Interviewer: How does a small helical binder cover a surface where greasy side chains lie among charged ones? That is the problem at this site on bacterial ribose 5-phosphate isomerase B.

The target sequence is: MKIGISNDHAAVELKQAIIKHLEAKGHEVVNYGTDSTESCDYPIAGKRIGEAVRDKEVDCGISICGTGIGVSLAANKVKGVRAACVSEPVSAMLSKNHNNANVICFGARIVGEELAKAIVDAWLDTPFDGGERHLRRVKMIMDIEK

The starting minibinder is: QTAAEREFEAFADSASRYLLRVKRLDDDDEEFDSLMKLFGEVLARRYPELGSAEEVEQRFEEYYERVAQ

Structure prediction before any mutation:
Amino acid sequence: MKIGISNDHAAVELKQAIIKHLEAKGHEVVNYGTDSTESCDYPIAGKRIGEAVRDKEVDCGISICGTGIGVSLAANKVKGVRAACVSEPVSAMLSKNHNNANVICFGARIVGEELAKAIVDAWLDTPFDGGERHLRRVKMIMDIEK
Amino acid sequence: QTAAEREFEAFADSASRYLLRVKRLDDDDEEFDSLMKLFGEVLARRYPELGSAEEVEQRFEEYYERVAQ
């Protein structure tokens, strides 16, 4: 699948590791993030990945900052985006399975490389439930932004 | 214990504790069974070096039973 990724300066190395991991698994990865460690503003990264997902430039998105919280806040301001900020694989799985998250966010100062790979794999490899209960609640979430 | 085994156990522990709360707080057998299956399948895909899919799924179920005691 085609996966977008964005980051701020805290996550340059972690982003590169995630790109390599996803490419090794056969995904196409579009790098919307910075490759420079010069300080930059995380809302730029969050907005950019949100727009990429909204505009269907990619099938889904990953955004990484120091904690993951800021990029998730920014991405969620973009219409159509359901960004989940997570720090371990169970919440990553359930963000997809229950909430149909189309953007996953985490923090380079919170999780290490192997945990980040487990988060991304859990999110990508888990289907949305699609049952009436979860589908209804996802629609309610999306109706808020109308 | 290998890195894969340590990672499996950390993941399985988190999943098992989530399942315990589903059982204790929601008392929803259908949701519990669905999540048990889902967690087992994801663990089996993530840690194929630990055995066949069936073996890893069974290993998770056994892990849950130990945590639930």

Designer: The site is mostly helical. The target's Pro89, Val90, Met93 and Leu94 offer nonpolar surface, with charges such as Glu114, Asp121 and Arg133 nearby, and the binder meets them mainly with its first two helices. Every structure and binding outcome here comes from computer prediction, not measurement.

Interviewer: What does p.Tyr18Gln do in the binder's first helix?

Designer: It is predicted to impair binding. Tyr18 rests against the target's Leu94, and glutamine's polar amide is probably a poor substitute for that ring. The variant has no reliable modelled placement, so its contacts are unknown. Tyr18 stays.

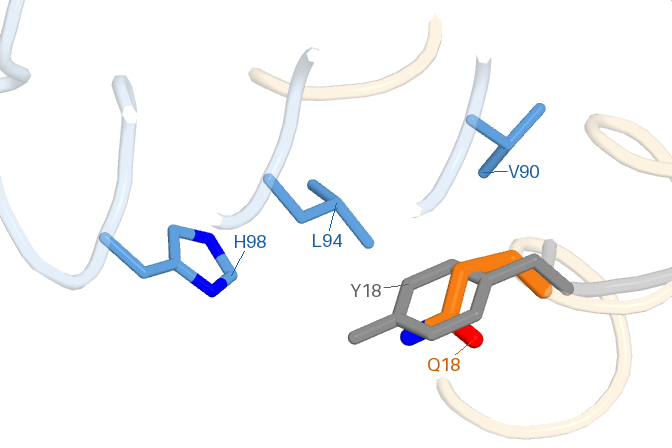
The p.Tyr18Gln site near Val90, Leu94 and His98, with the old side chain gray, the new one orange and target residues blue. Each close-up shows one of several predicted models, with close polar atoms joined by dashes; a bond that most other predictions lack is treated as absent in the text.

Interviewer: And p.Val42Phe, in the second helix?

Designer: Predicted affinity increases. Valine reaches only the target's Met93, whereas phenylalanine also meets Asp121 and Ala122, suggesting that the ring fills space between target helices. The binder's Ser14 also gains contact with Val90. This becomes the best design so far, the basis for the next mutation.

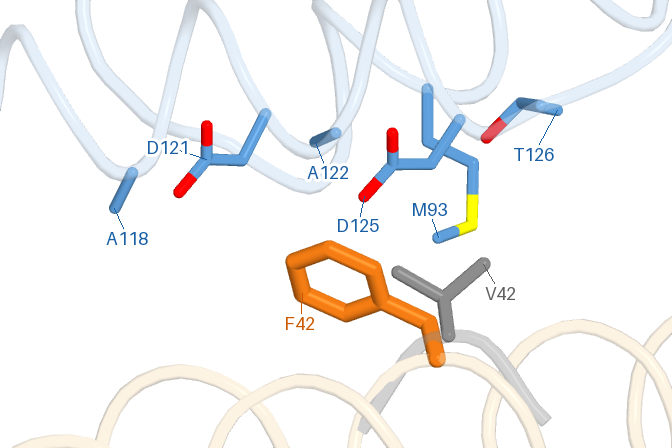
The p.Val42Phe mutation beside the target's Met93, Asp121 and Ala122.

Interviewer: What about p.Arg46Pro, a turn further along?

Designer: That is predicted to be severely damaging. Arg46 lies against the target's Asp121 and forms a salt bridge with it. Proline has no charge and tends to disrupt helices, so either could matter, but the modelled complex is too uncertain to tell.

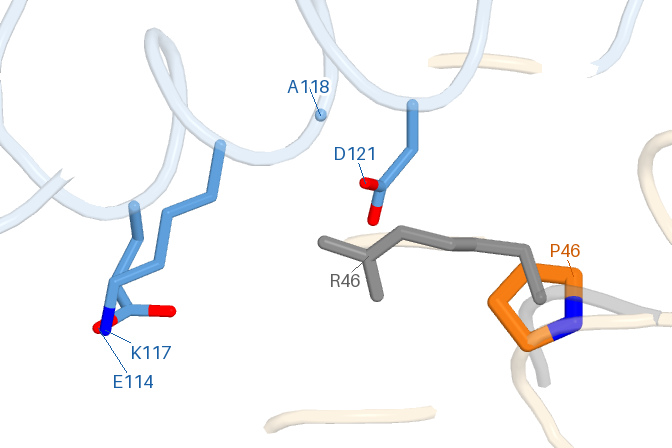
The p.Arg46Pro site with the target's Lys117, Ala118 and Asp121.

Interviewer: How does p.Leu35Ile + p.Arg46Phe fare?

Designer: Predicted affinity decreases sharply. Leu35, also in the second helix, only grazes the target's Leu94, Asn97 and His98, while replacing Arg46 again removes the charge that pairs with Asp121. No dependable binding arrangement emerges, and the two mutations cannot be judged separately.

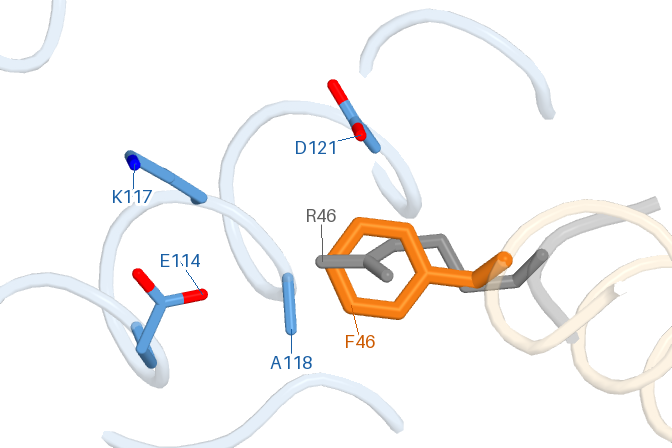
The p.Arg46Phe mutation near the target's Ala118 and Asp121.

Interviewer: What happens with p.Leu38Phe?

Designer: It is predicted to diminish binding greatly. In the second helix, Leu38 nestles among the target's Met93, Asn97 and Thr126. A rigid ring may be too bulky there, though the variant's position on the target is too uncertain to confirm that.

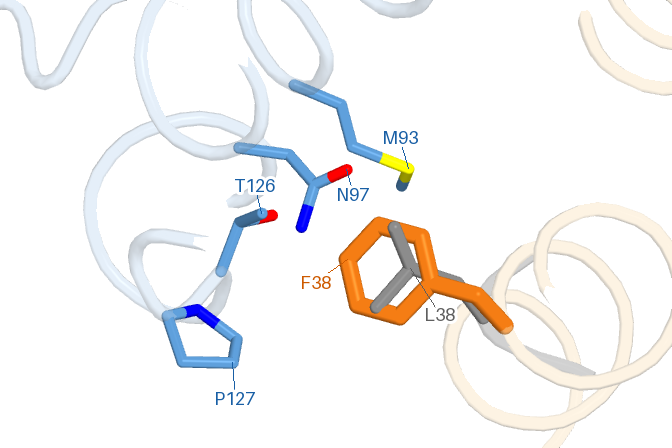
The p.Leu38Phe site among the target's Met93, Asn97, Thr126 and Pro127.

Interviewer: Back in the first helix, what of p.Ser14Ile?

Designer: This one is predicted to boost binding. Serine touches the target's Val90, and isoleucine extends that contact to Glu88. A larger hydrocarbon probably covers Val90 better than a small hydroxyl does. The binder's Arg46 also picks up Ala118. Ile14 joins Phe42 in the best design so far.

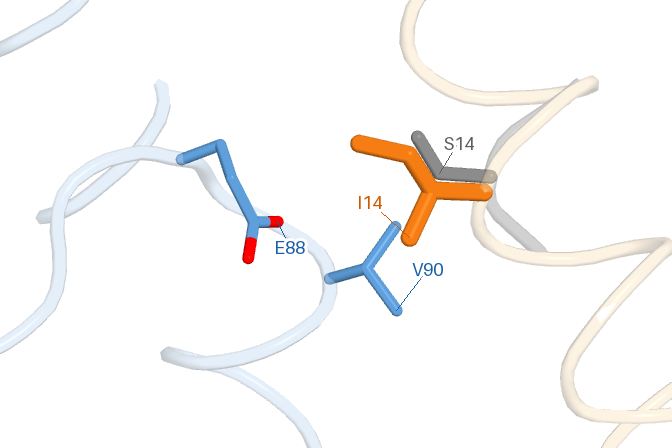
The p.Ser14Ile mutation next to the target's Glu88 and Val90.

Interviewer: And p.Arg45Tyr?

Designer: It is predicted to impair binding severely. Arg45, in the second helix, now only brushes the target's Asp125, while tyrosine hydrogen-bonds to both Lys25 and Asp125. Those contacts do not explain the decline, although losing a positive charge near an aspartate might contribute.

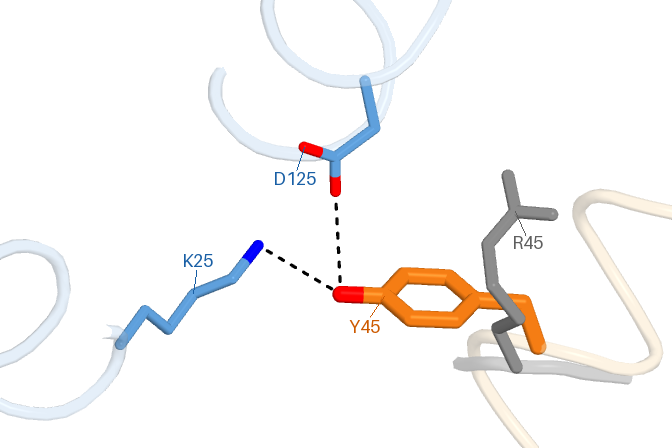
The p.Arg45Tyr mutation with the target's Lys25 and Asp125.

Interviewer: What does p.Phe42Ile do?

Designer: Predicted affinity decreases steeply. In this design, the ring touches the target's Pro89, Met93, Asp121 and Ala122. Isoleucine keeps only Met93 of these and meets Asp125. Elsewhere, the binder's Arg45 settles against Asp125, and Tyr18 loses contact with His98. Like the original valine, isoleucine seems unable to span the space the ring fills.

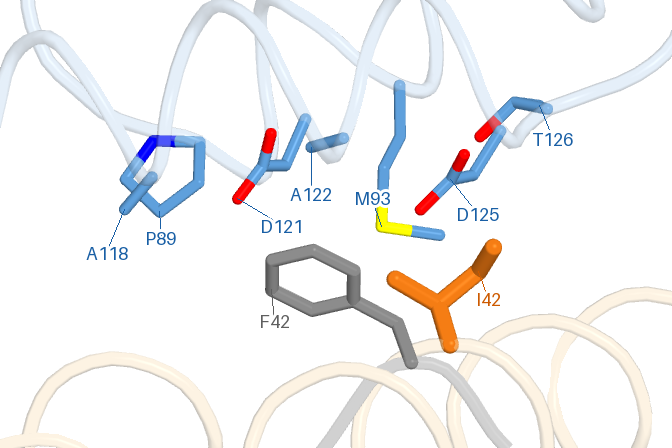
The p.Phe42Ile mutation amid the target's Pro89, Met93, Asp121, Ala122 and Asp125.

Interviewer: How about p.Ile14Gln + p.Glu62Ala?

Designer: The pair is predicted to be damaging. Gln14 still meets the target's Glu88 and Val90, and position 62, in the third helix, has no lasting target contact with either side chain. A polar group beside Val90 could be the cost, as with serine, but an indirect effect of Ala62 cannot be excluded.

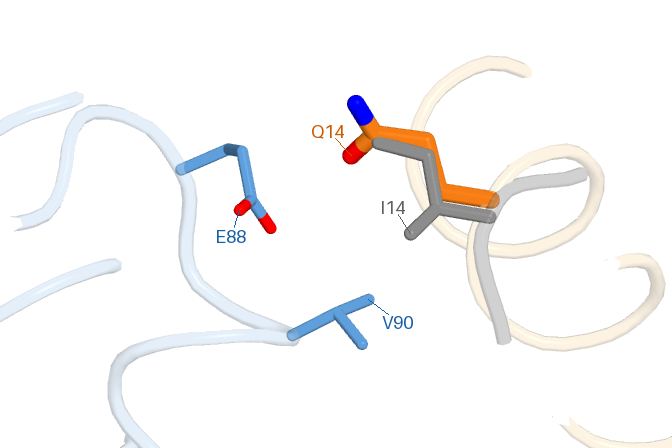
The p.Ile14Gln mutation beside the target's Glu88 and Val90.

Interviewer: And p.Glu7Leu + p.Ala10Ser, both in the first helix?

Designer: Together they are predicted to be advantageous. Glu7 makes only glancing contact with the target's Glu114, a like charge, whereas leucine lies against Glu114 and Leu115. Position 10 makes no consistent contact before or after. The binder's Tyr18 loses His98, and Arg46 loses Ala118. Trading repulsion for nonpolar contact plausibly explains the gain, but neither mutation is tested alone. Both enter the best design so far.

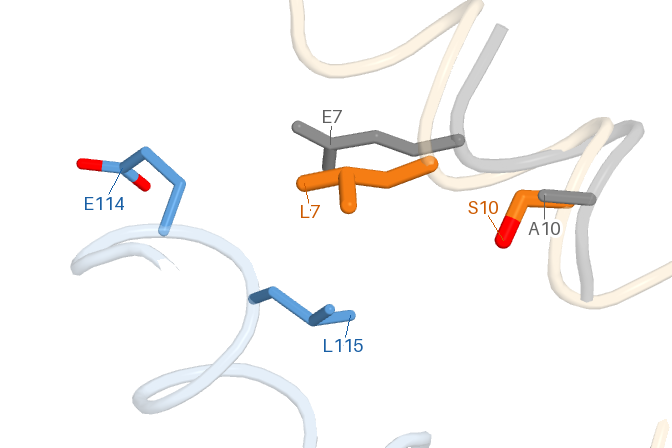
The p.Glu7Leu and p.Ala10Ser mutations, with the target's Glu114 and Leu115.

Interviewer: What comes of p.Tyr18Met?

Designer: It is predicted to diminish binding. Methionine preserves the contact with the target's Leu94, and Arg46 regains Ala118, but the binder's Asp28 loses its salt bridge to Arg133. A flexible chain may support this end of the interface less well than a ring.

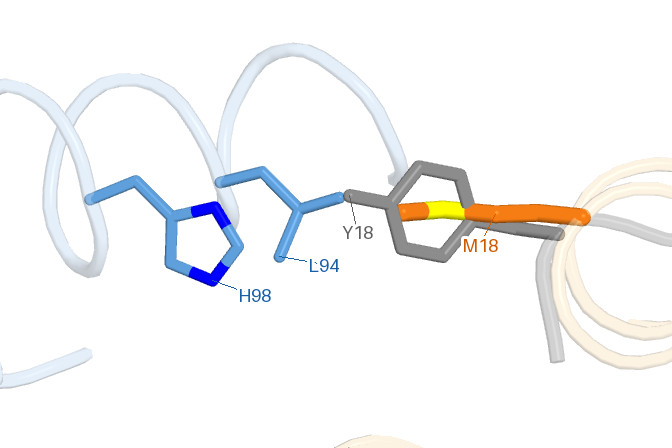
The p.Tyr18Met mutation near the target's Leu94 and His98.

Interviewer: And p.Tyr18Ser?

Designer: That is predicted to be highly damaging. Serine loses the target's Leu94 and finds no regular partner. Taken with glutamine and methionine, it suggests that this position needs both reach and a broad aromatic face.

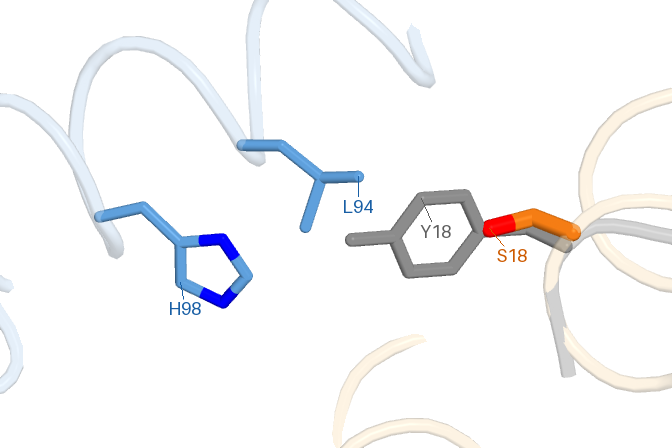
The p.Tyr18Ser mutation with the target's Leu94 and His98.

Interviewer: How does p.Leu38His compare?

Designer: Predicted affinity decreases. Histidine gives up the target's Met93, Asn97 and Thr126 for Pro127. Other contacts rearrange: the binder's Leu35 gains Leu94, Phe42 gains Pro89 and Arg45 forms a salt bridge with Asp125, while Leu7 loses Glu114 and Leu115, and Phe39 loses Leu94. As with phenylalanine, a flat ring seems to fit here less well than leucine.

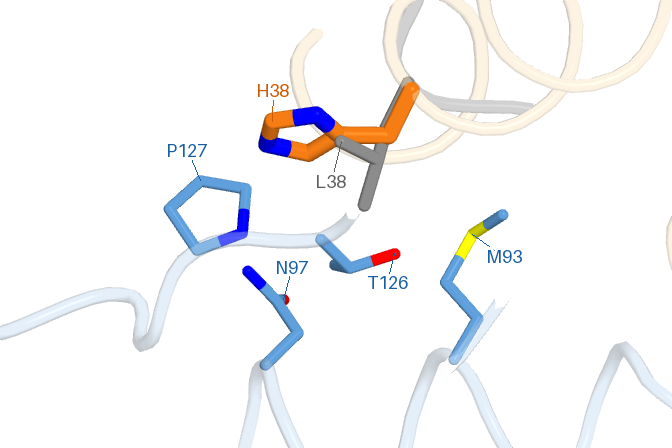
The p.Leu38His mutation among the target's Met93, Asn97, Thr126 and Pro127.

Interviewer: What about its neighbour, p.Phe39Tyr?

Designer: It is predicted to be tolerated, with essentially no change. Tyrosine keeps the target's Val90 and Met93 but loses Leu94, while the binder's Arg46 gains Ala118. The shared ring probably does most of the work. With no clear benefit, Phe39 stays.

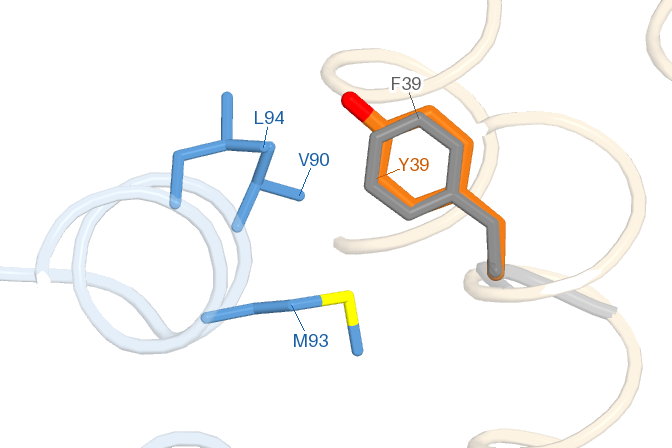
The p.Phe39Tyr mutation against the target's Val90, Met93 and Leu94.

Interviewer: And p.Glu49Pro, in the loop after the second helix?

Designer: It is predicted to impair binding. Neither side chain makes sustained contact with the target, yet the binder's Leu7 loses Glu114 and Leu115 as Arg46 gains Ala118. Proline may alter the loop and shift the helices, but local contacts give no explanation.

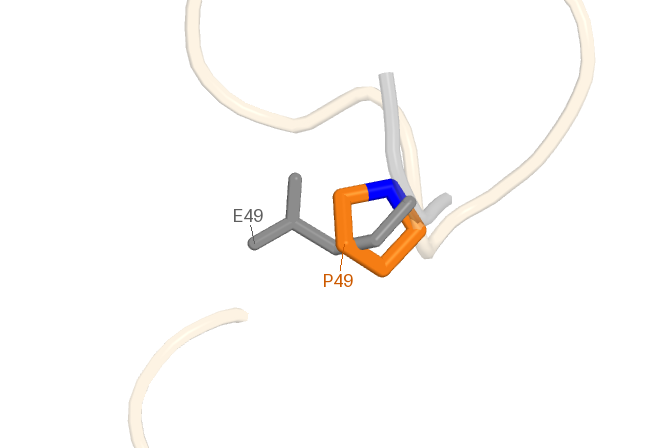
The p.Glu49Pro mutation, with no target residue near enough to draw.

Interviewer: What does p.Ala15Met bring to the first helix?

Designer: Predicted affinity decreases. Alanine just skims the target's Val90, and methionine makes fuller contact. However, the binder's Phe11 trades Val90 for Leu115, and Leu7 loses Glu114 and Leu115. Glu31 gains a hydrogen bond to His98 and Leu35 meets Leu94, apparently without compensating. The added bulk may displace well-seated neighbours.

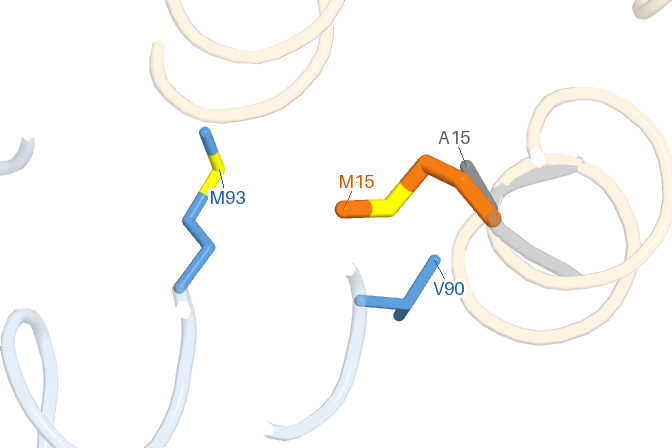
The p.Ala15Met mutation beside the target's Val90 and Met93.

Interviewer: How does p.Arg46Tyr fare?

Designer: It is predicted to diminish binding markedly. Tyrosine touches the target's Ala118 and Asp121 and hydrogen-bonds to the Ala118 backbone, but the salt bridge is gone, and the binder's Leu7 loses Glu114 and Leu115. Every variant replacing Arg46 removes its charge and fares far worse, which suggests that the pairing with Asp121 matters.

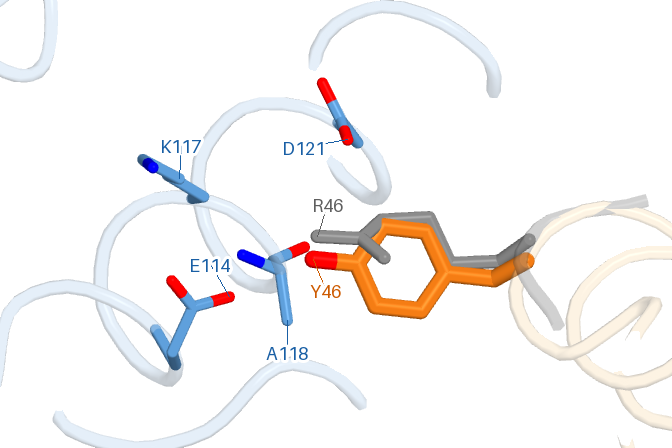
The p.Arg46Tyr mutation near the target's Ala118 and Asp121.

Interviewer: And p.Phe42Leu?

Designer: It is predicted to be strongly damaging. Leucine retains the target's Met93 and Ala122 but loses Asp121. The binder's Leu7 also loses Glu114, Phe11 loses Met93 and Leu38 loses Asn97. Valine, isoleucine and leucine all trail phenylalanine, so being greasy is apparently not enough without the ring's size and shape.

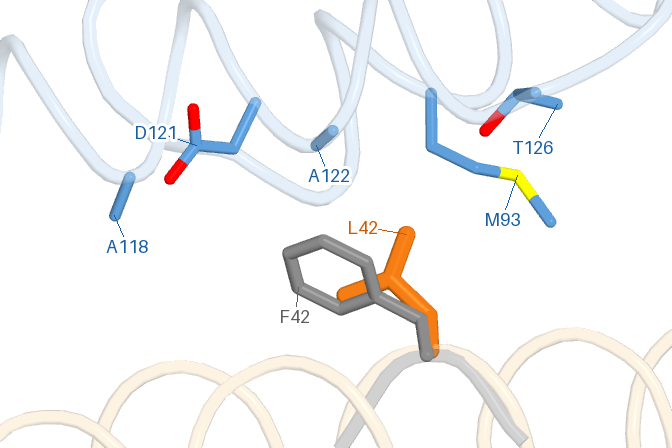
The p.Phe42Leu mutation with the target's Met93, Asp121 and Ala122.

Interviewer: Which design comes out best overall?

Designer: The one carrying p.Glu7Leu + p.Ala10Ser + p.Ser14Ile + p.Val42Phe. It is predicted to improve binding greatly over the start, with a confidently modelled interface.

Its sequence is: QTAAERLFESFADIASRYLLRVKRLDDDDEEFDSLMKLFGEFLARRYPELGSAEEVEQRFEEYYERVAQ

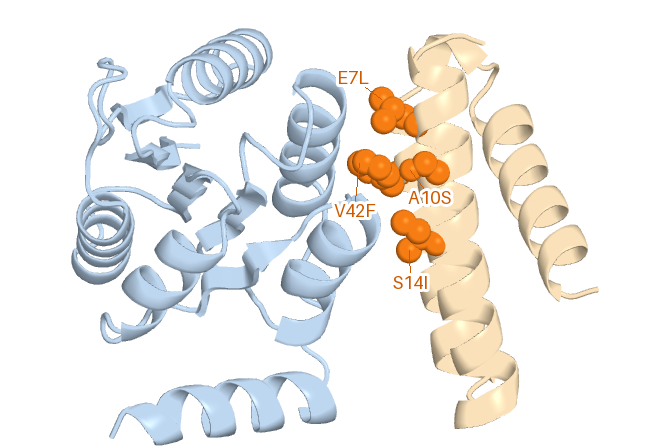
The whole final complex, with the target pale blue, the binder pale orange and side chains that differ from the start as orange spheres.

Interviewer: So what does this target want from a binder?

Designer: The predictions favor nonpolar coverage with carefully matched shapes. On the binder's first helix, that means Leu7 against the target's Glu114 and Leu115, Phe11 over Pro89, Val90 and Met93, Ile14 beside Glu88 and Val90, and Tyr18 on Leu94. Leu7 is supported only in combination with Ser10, and Phe11 is never varied.

On the second helix, they favor leucine at 38 among the target's Met93, Asn97 and Thr126, phenylalanine or tyrosine at 39 over Val90 and Met93, and phenylalanine at 42 reaching from Met93 to Asp121 and Ala122. Charges complete the fit. The binder's Arg46 pairs with Asp121, and Asp28 and Glu31, both unvaried, pair with Arg133.

The predictions argue against removing the ring at 18 or 42, adding one at 38, enlarging Ala15 to methionine, replacing Arg46, or introducing tyrosine at 45 or proline at 49. An added contact is no guarantee of better predicted binding, especially when it costs a salt bridge or unseats other side chains.